Target, a LysR family transcriptional regulator from Burkholderiales: MQATTASRASATRAASASHHDDDADLRAYNAVFSELGLRFRWHIETLHWLNSLEADCEKTRIALYLETCQPHLLNAYDADFLSQLIYSKKHEHCRCFMELNMR

Starting binder, a 120-residue nanobody: QVQLQESGGGLVQPGGSLRLSCTASESTLNILLMGWYRQISGKERELVARISYSERLIDYSDSVKGRFTITRDNTKNTVYLQMNSLKRGDTAVYYCNAIRHGDYLFRNIWGQGTQVTVSS

Predicted starting complex, target first:
Amino acid sequence: MQATTASRASATRAASASHHDDDADLRAYNAVFSELGLRFRWHIETLHWLNSLEADCEKTRIALYLETCQPHLLNAYDADFLSQLIYSKKHEHCRCFMELNMR
Amino acid sequence: QVQLQESGGGLVQPGGSLRLSCTASESTLNILLMGWYRQISGKERELVARISYSERLIDYSDSVKGRFTITRDNTKNTVYLQMNSLKRGDTAVYYCNAIRHGDYLFRNIWGQGTQVTVSS
């Protein structure tokens, strides 16, 4: 057994954590959009810009995107409801990814 | 192409007030955020205030909270910055900014800037 599996994995994640975290978030969001039958996808530039808003709440960023870029969805769903649903599903994807990598 | 027309700058004494306006040349529905940045001489451009189309997000920098108020009139494609209790440290060029979404990208649109000078 290697001296520290956590040490080697930690060094790899630290070296690319900024970009790797954004890529993982992008994949998680786009997977959630697919699961929910939504027909839009985010590009990495979309995620970077939304993250730059310095708003504390990820749900707020999702709601702003929906209101501005996908307003047609809000004829049937409240922005707060849909942004909460997307946020919760995205969090499930991130938790599963972290659990797989820890084992 | 969206263009921003600014007005309302000028010279004012400390404690005075000014109201800045910024009108977009097109409907602001596709504009996520509109607001104001300022550039104090010798410094980087900094956020002053911003507001979303639905007003879900309204942000102020700490240095202007309680003194400045941003509002918008979507029927006129216009945002306003009411600047009260002005201080000499508020002297700057104030730039209207809009963040427009199109072709899967967010793009900054900037006004030409309007000078605000606070001096006794």

The target site comprises helical residues E45, T46, W49, L50, T60, A63, L64, Y65, E67, T68, C69, A79 and D80, and loop residues H43, L53, A55 and D56. Numbering runs sequentially along each chain, not by an antibody scheme. All structures and binding effects here are computed, not measured. Each trial modifies the best design so far, initially the starting binder, which has no reliably predicted pose.

Trial 1. Is L57V, in the binder's CDR2, an upgrade?

Result: No, it is a predicted downgrade. Valine is a shorter hydrophobic residue than leucine, but neither version docks reliably, so contacts cannot explain the loss.

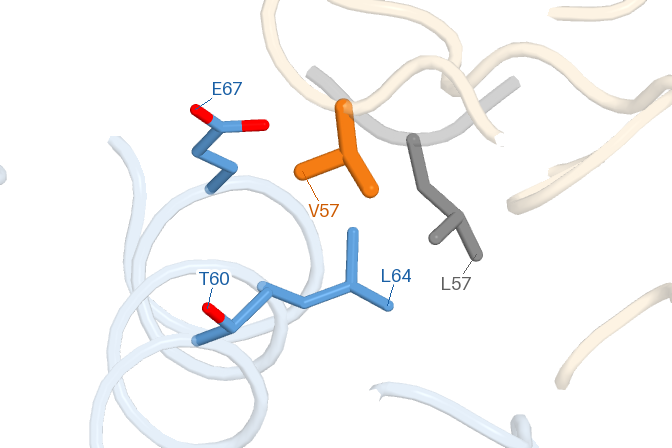
L57V near target T60, L64 and E67, with the old side chain gray, the new one orange and target residues blue. These views use one predicted model apiece and draw its polar contacts as dashes; the description keeps to bonds found in a majority of the models.

Trial 2. Would I31V/Y104V hurt how this binder sticks to the target?

Result: Yes, it is predicted to hurt. The pair trims a CDR1 side chain and removes an aromatic ring from CDR3. The pose remains uncertain, and neither substitution can be singled out.

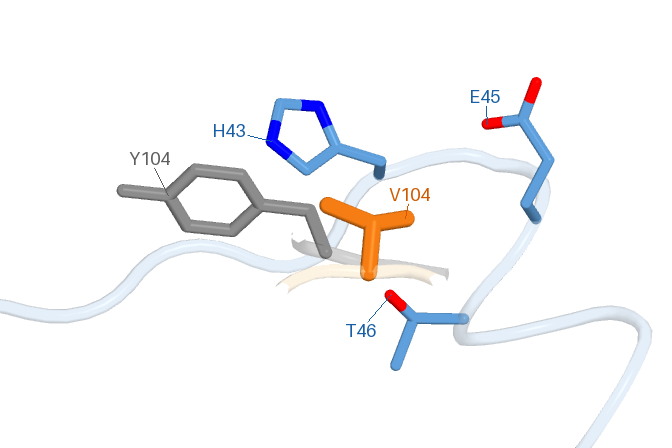
Y104V beside target H43, E45 and T46.

Trial 3. Does N30T/R56F strengthen binding?

Result: No, predicted binding gets weaker. CDR1 swaps one small polar residue for another, while CDR2 trades a positive charge for a ring. There is no dependable interface to interpret.

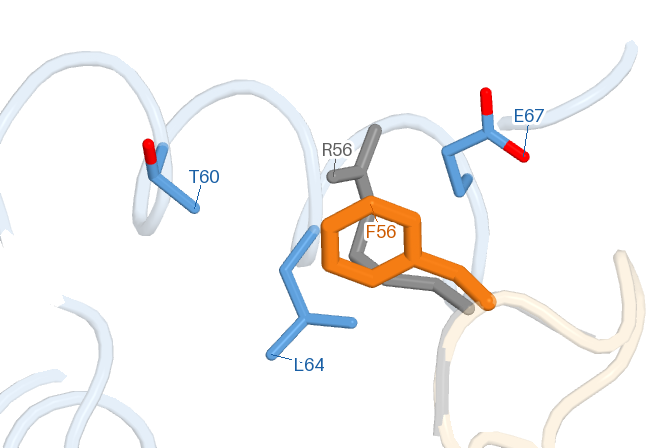
R56F near target T60, L64 and E67, with the old binder laid onto the new pose.

Trial 4. Is L32A, in CDR1, an upgrade?

Result: No, it is computed to be a downgrade. Cutting leucine back to a methyl group leaves the binder's placement unresolved.

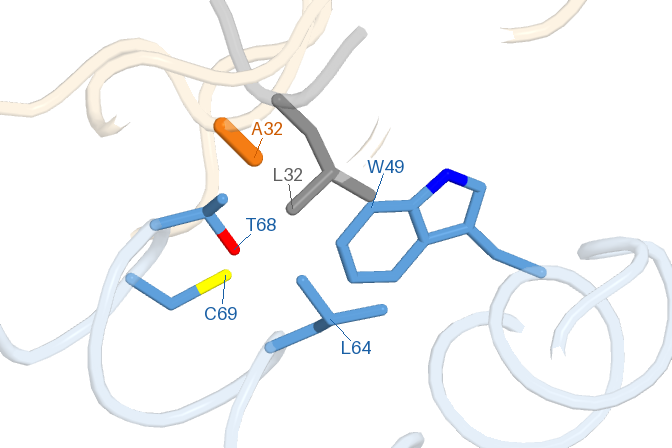
L32A beside target W49, L64, T68 and C69.

Trial 5. Would D59I/F106L hurt binding?

Result: Yes, the prediction is worse. CDR2 loses a negative charge and CDR3 a ring, both to aliphatic side chains, and no trustworthy pose emerges.

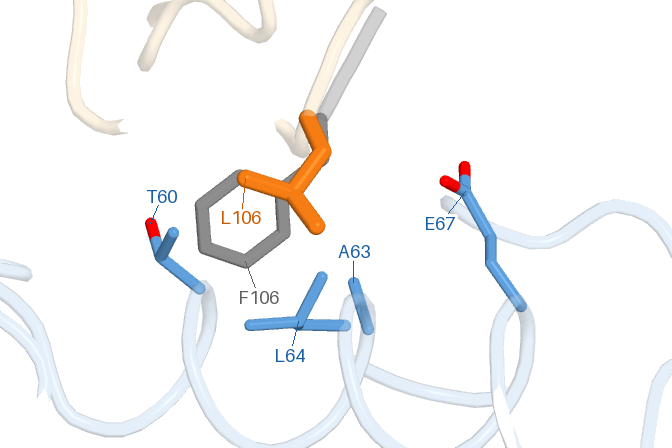
F106L near target T60, A63, L64 and E67, with the old binder laid onto the new pose.

Trial 6. Does R50Y/R56W strengthen the binder's hold?

Result: No, the modelled hold weakens. Two CDR2 arginines become bulky aromatics, but the docking is too uncertain to say why that fares worse.

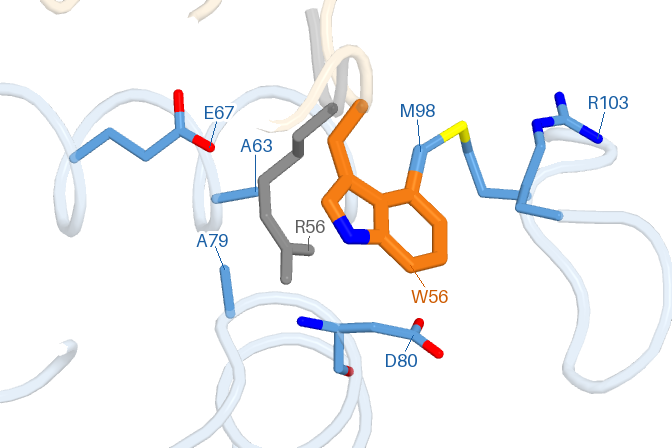
R56W near target A63, E67, A79, D80, M98 and R103, with the old binder laid onto the new pose.

Trial 7. Is F106Y, in CDR3, an upgrade?

Result: No, it is a predicted downgrade. The ring gains a hydroxyl, with no reliable contacts before or after. The starting binder remains the best design so far.

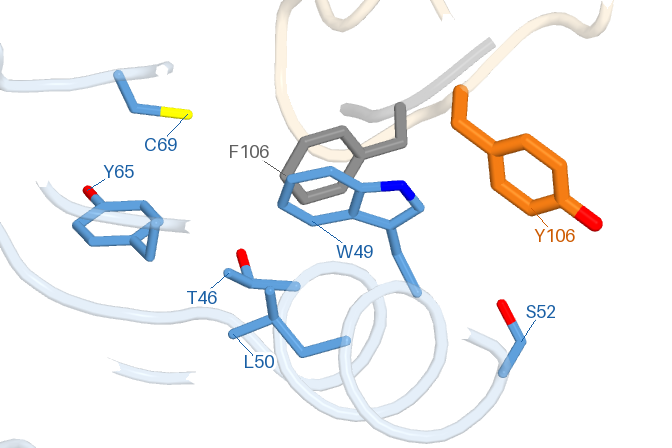
F106Y beside target T46, W49, L50, S52, Y65 and C69.

Trial 8. Would L32A/N108D hurt binding?

Result: No, it should actually help, according to the prediction. A credible pose appears, with binder A32 resting against target W49 and T68. Binder D108, in CDR3, makes no lasting contact. Yet L32A alone fares worse in trial 4, so N108D matters, at least alongside alanine. Its charge may influence the loop's shape, though the contacts do not show this. Both substitutions carry forward.

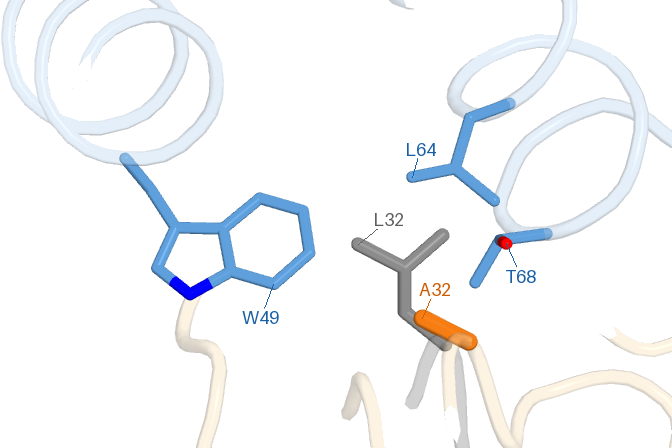
L32A beside target W49, L64 and T68.

Trial 9. Does A32L/H101W strengthen binding?

Result: No, binding is expected to weaken. Beforehand, binder A32 lies against target W49 and T68, and H101 in CDR3 against target C69. With both enlarged, the pose becomes unreliable. Crowding is plausible, but either substitution could be responsible.

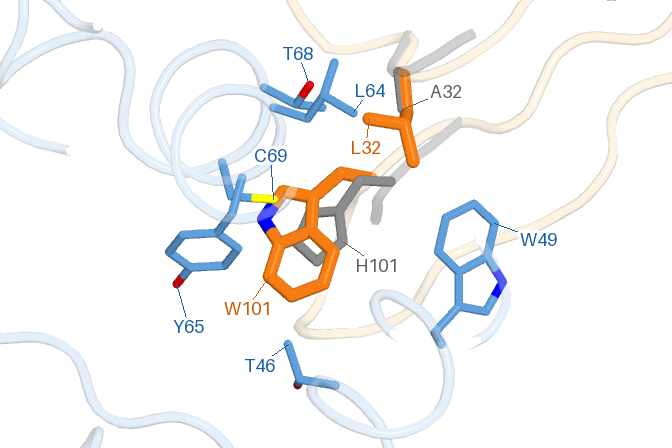
A32L/H101W among target T46, W49, L64, Y65, T68 and C69.

Trial 10. Is H101Y an upgrade?

Result: Yes, it is a predicted upgrade, and it is kept. Histidine and tyrosine both lean on target C69, so the partner is unchanged. Tyrosine's somewhat larger ring may simply cover the cysteine better.

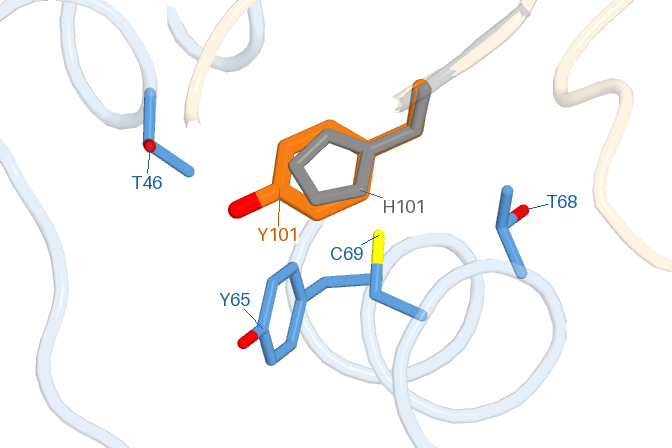
H101Y near target T46, Y65, T68 and C69, with the old binder laid onto the new pose.

Trial 11. Would Y53R/L57V, both in CDR2, hurt binding?

Result: No, it is predicted to help. Binder Y53 has no consistent partner, whereas R53 forms a backbone hydrogen bond with target E67, and neighboring binder S54 gains one too. Binder position 57 moves from target L53 to target D56. The loop seems to settle better against the helix, and arginine may suit the acidic surroundings, although it forms no salt bridge. L57V alone fares worse in trial 1, but in a different background, so credit stays with the pair. Both carry forward.

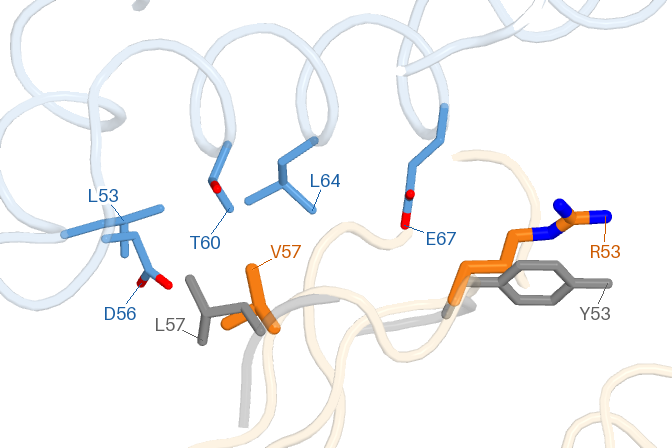
Y53R/L57V among target L53, D56, T60, L64 and E67.

Trial 12. Does N30G/G102E strengthen binding?

Result: Yes, it strengthens modelled binding, and both substitutions are kept. Binder position 30 only grazes target T68 as either residue, and position 102 in CDR3 has no stable contact either way. Elsewhere, binder Y104 comes to rest on target E45. Since glycine allows unusual backbone angles, adding one and removing another may reshape the loops, an indirect effect that cannot be assigned to either substitution.

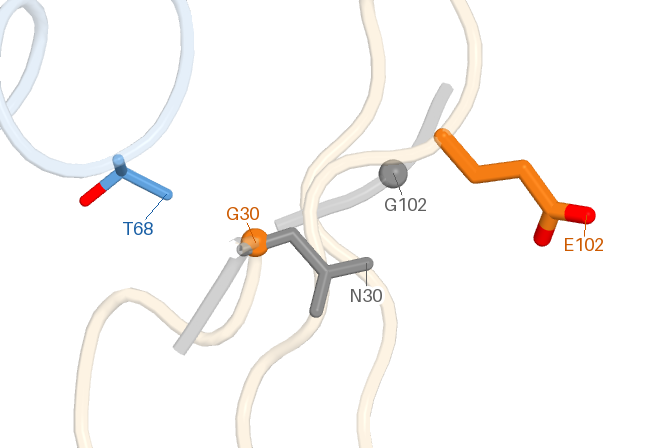
N30G/G102E shown with target T68.

Trial 13. Is R56W an upgrade?

Result: No, it is computed to be a downgrade. Binder R56 lies along target T60 and A63 and forms salt bridges with E67 and D80. Tryptophan touches A63, L64, E67 and A79 but cannot pair with either acid. The new packing apparently fails to repay the lost charge pairing. The aromatics tried here in trials 3 and 6 also belong to poorer designs.

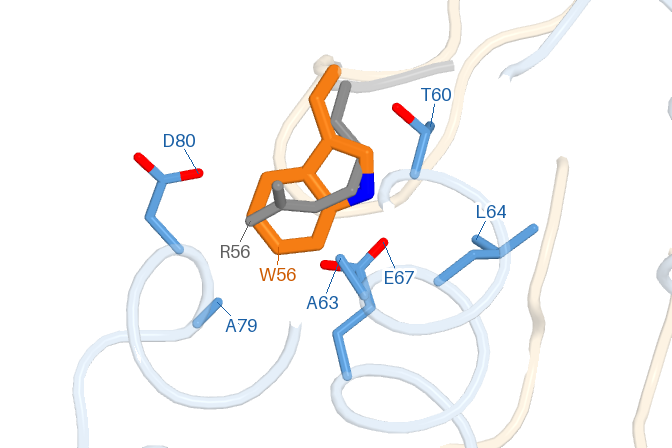
R56W among target T60, A63, L64, E67, A79 and D80.

Trial 14. Would A32H/I99F hurt binding?

Result: Yes, it is predicted to hurt badly. Binder A32 and I99, in CDR3, both sit against target W49, with A32 also reaching T68. Once both become rings, no dependable pose remains. There may be too little room around the tryptophan, though their separate effects are unknown.

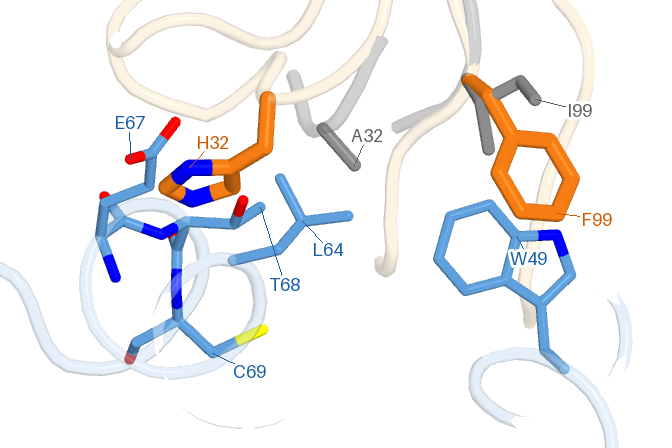
A32H/I99F near target W49, L64, E67, T68 and C69, with the variant laid onto the earlier design's pose.

Trial 15. Does A32L/V57L strengthen binding?

Result: No, predicted binding gets much weaker. Binder L32 keeps target W49 and T68 and adds L64, while position 57 leaves target D56 for L64. Binder R56 also reaches L64, Y101 hydrogen-bonds to target T46, and F106 meets target L50. However, binder L33 loses target W49, and S54 loses its backbone hydrogen bond with E67. An unfavorable approach between binder D59 and target D56 disappears too, without rescuing the design. The two leucines may push the loops out of their better arrangement, so added contacts need not mean a better fit.

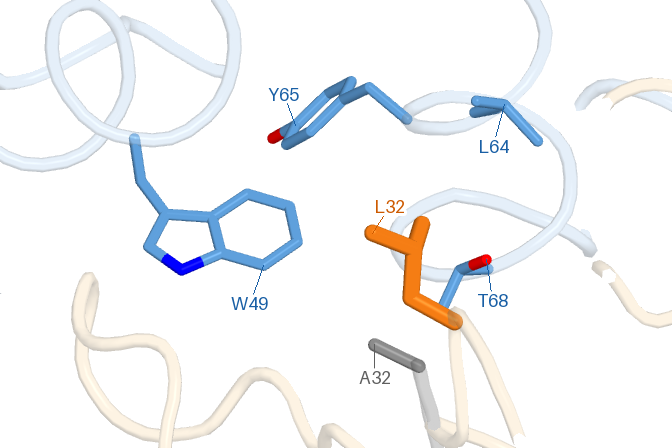
A32L beside target W49, L64, Y65 and T68.

Trial 16. Is D59V/F106I an upgrade?

Result: No, it is a large predicted downgrade. Valine removes the like-charge pairing of binder D59 with target D56 but only brushes target E54, A55, D56, T60 and L64. Binder F106 spans target T46, W49 and C69, whereas isoleucine retains just W49, and the binder docks differently. Losing the ring's broad surface may be the cause, but neither substitution is tested alone.

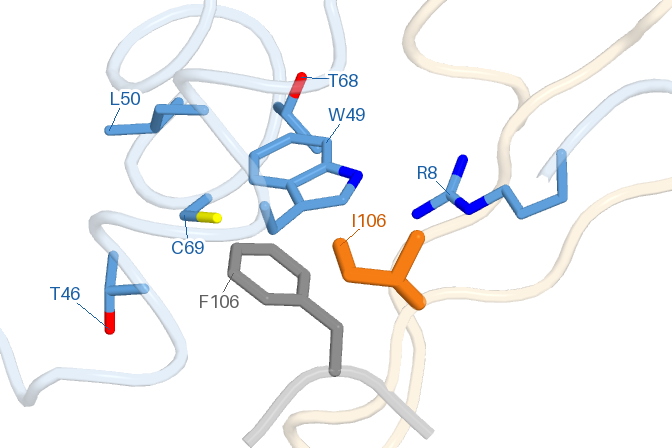
F106I shown with target R8, T46, W49, L50, T68 and C69.

The best design overall comes from trial 12 and carries N30G/L32A/Y53R/L57V/H101Y/G102E/N108D. It has a confidently modelled interface and is predicted to bind far better than the start.

Final binder: QVQLQESGGGLVQPGGSLRLSCTASESTLGIALMGWYRQISGKERELVARISRSERVIDYSDSVKGRFTITRDNTKNTVYLQMNSLKRGDTAVYYCNAIRYEDYLFRDIWGQGTQVTVSS

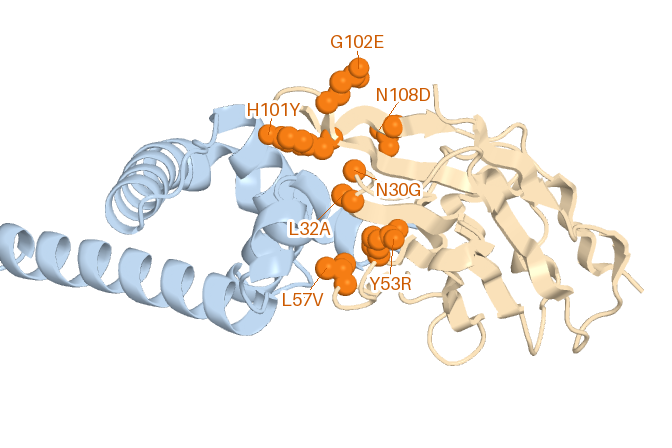
The final complex, with the target pale blue, the binder pale orange and side chains that differ from the start as orange spheres.

Against this target, the predictions favor close nonpolar packing around W49, supplied by binder A32, L33, I99 and F106. Position 32 appears best kept small once D108 is present. Phenylalanine at 106 also covers target T46 and C69, and every design replacing it fares worse. Tyrosine is preferred to histidine at 101, against C69. Binder Y104 and L105 extend the interface over target E45, with Y104 also touching H43 and making a backbone hydrogen bond with T46.

On the acidic side of the site, the predictions favor arginine at binder position 56, bridging target E67 and D80, supported by hydrogen bonds from R53 and S54 to E67 and a compact valine at 57. G30, E102 and D108 belong to favorable pairs despite little or no direct contact. The changes to avoid are extra bulk around target W49, an aromatic in place of binder R56, and removing binder D59 together with the F106 ring, even though D59 sits near a like charge.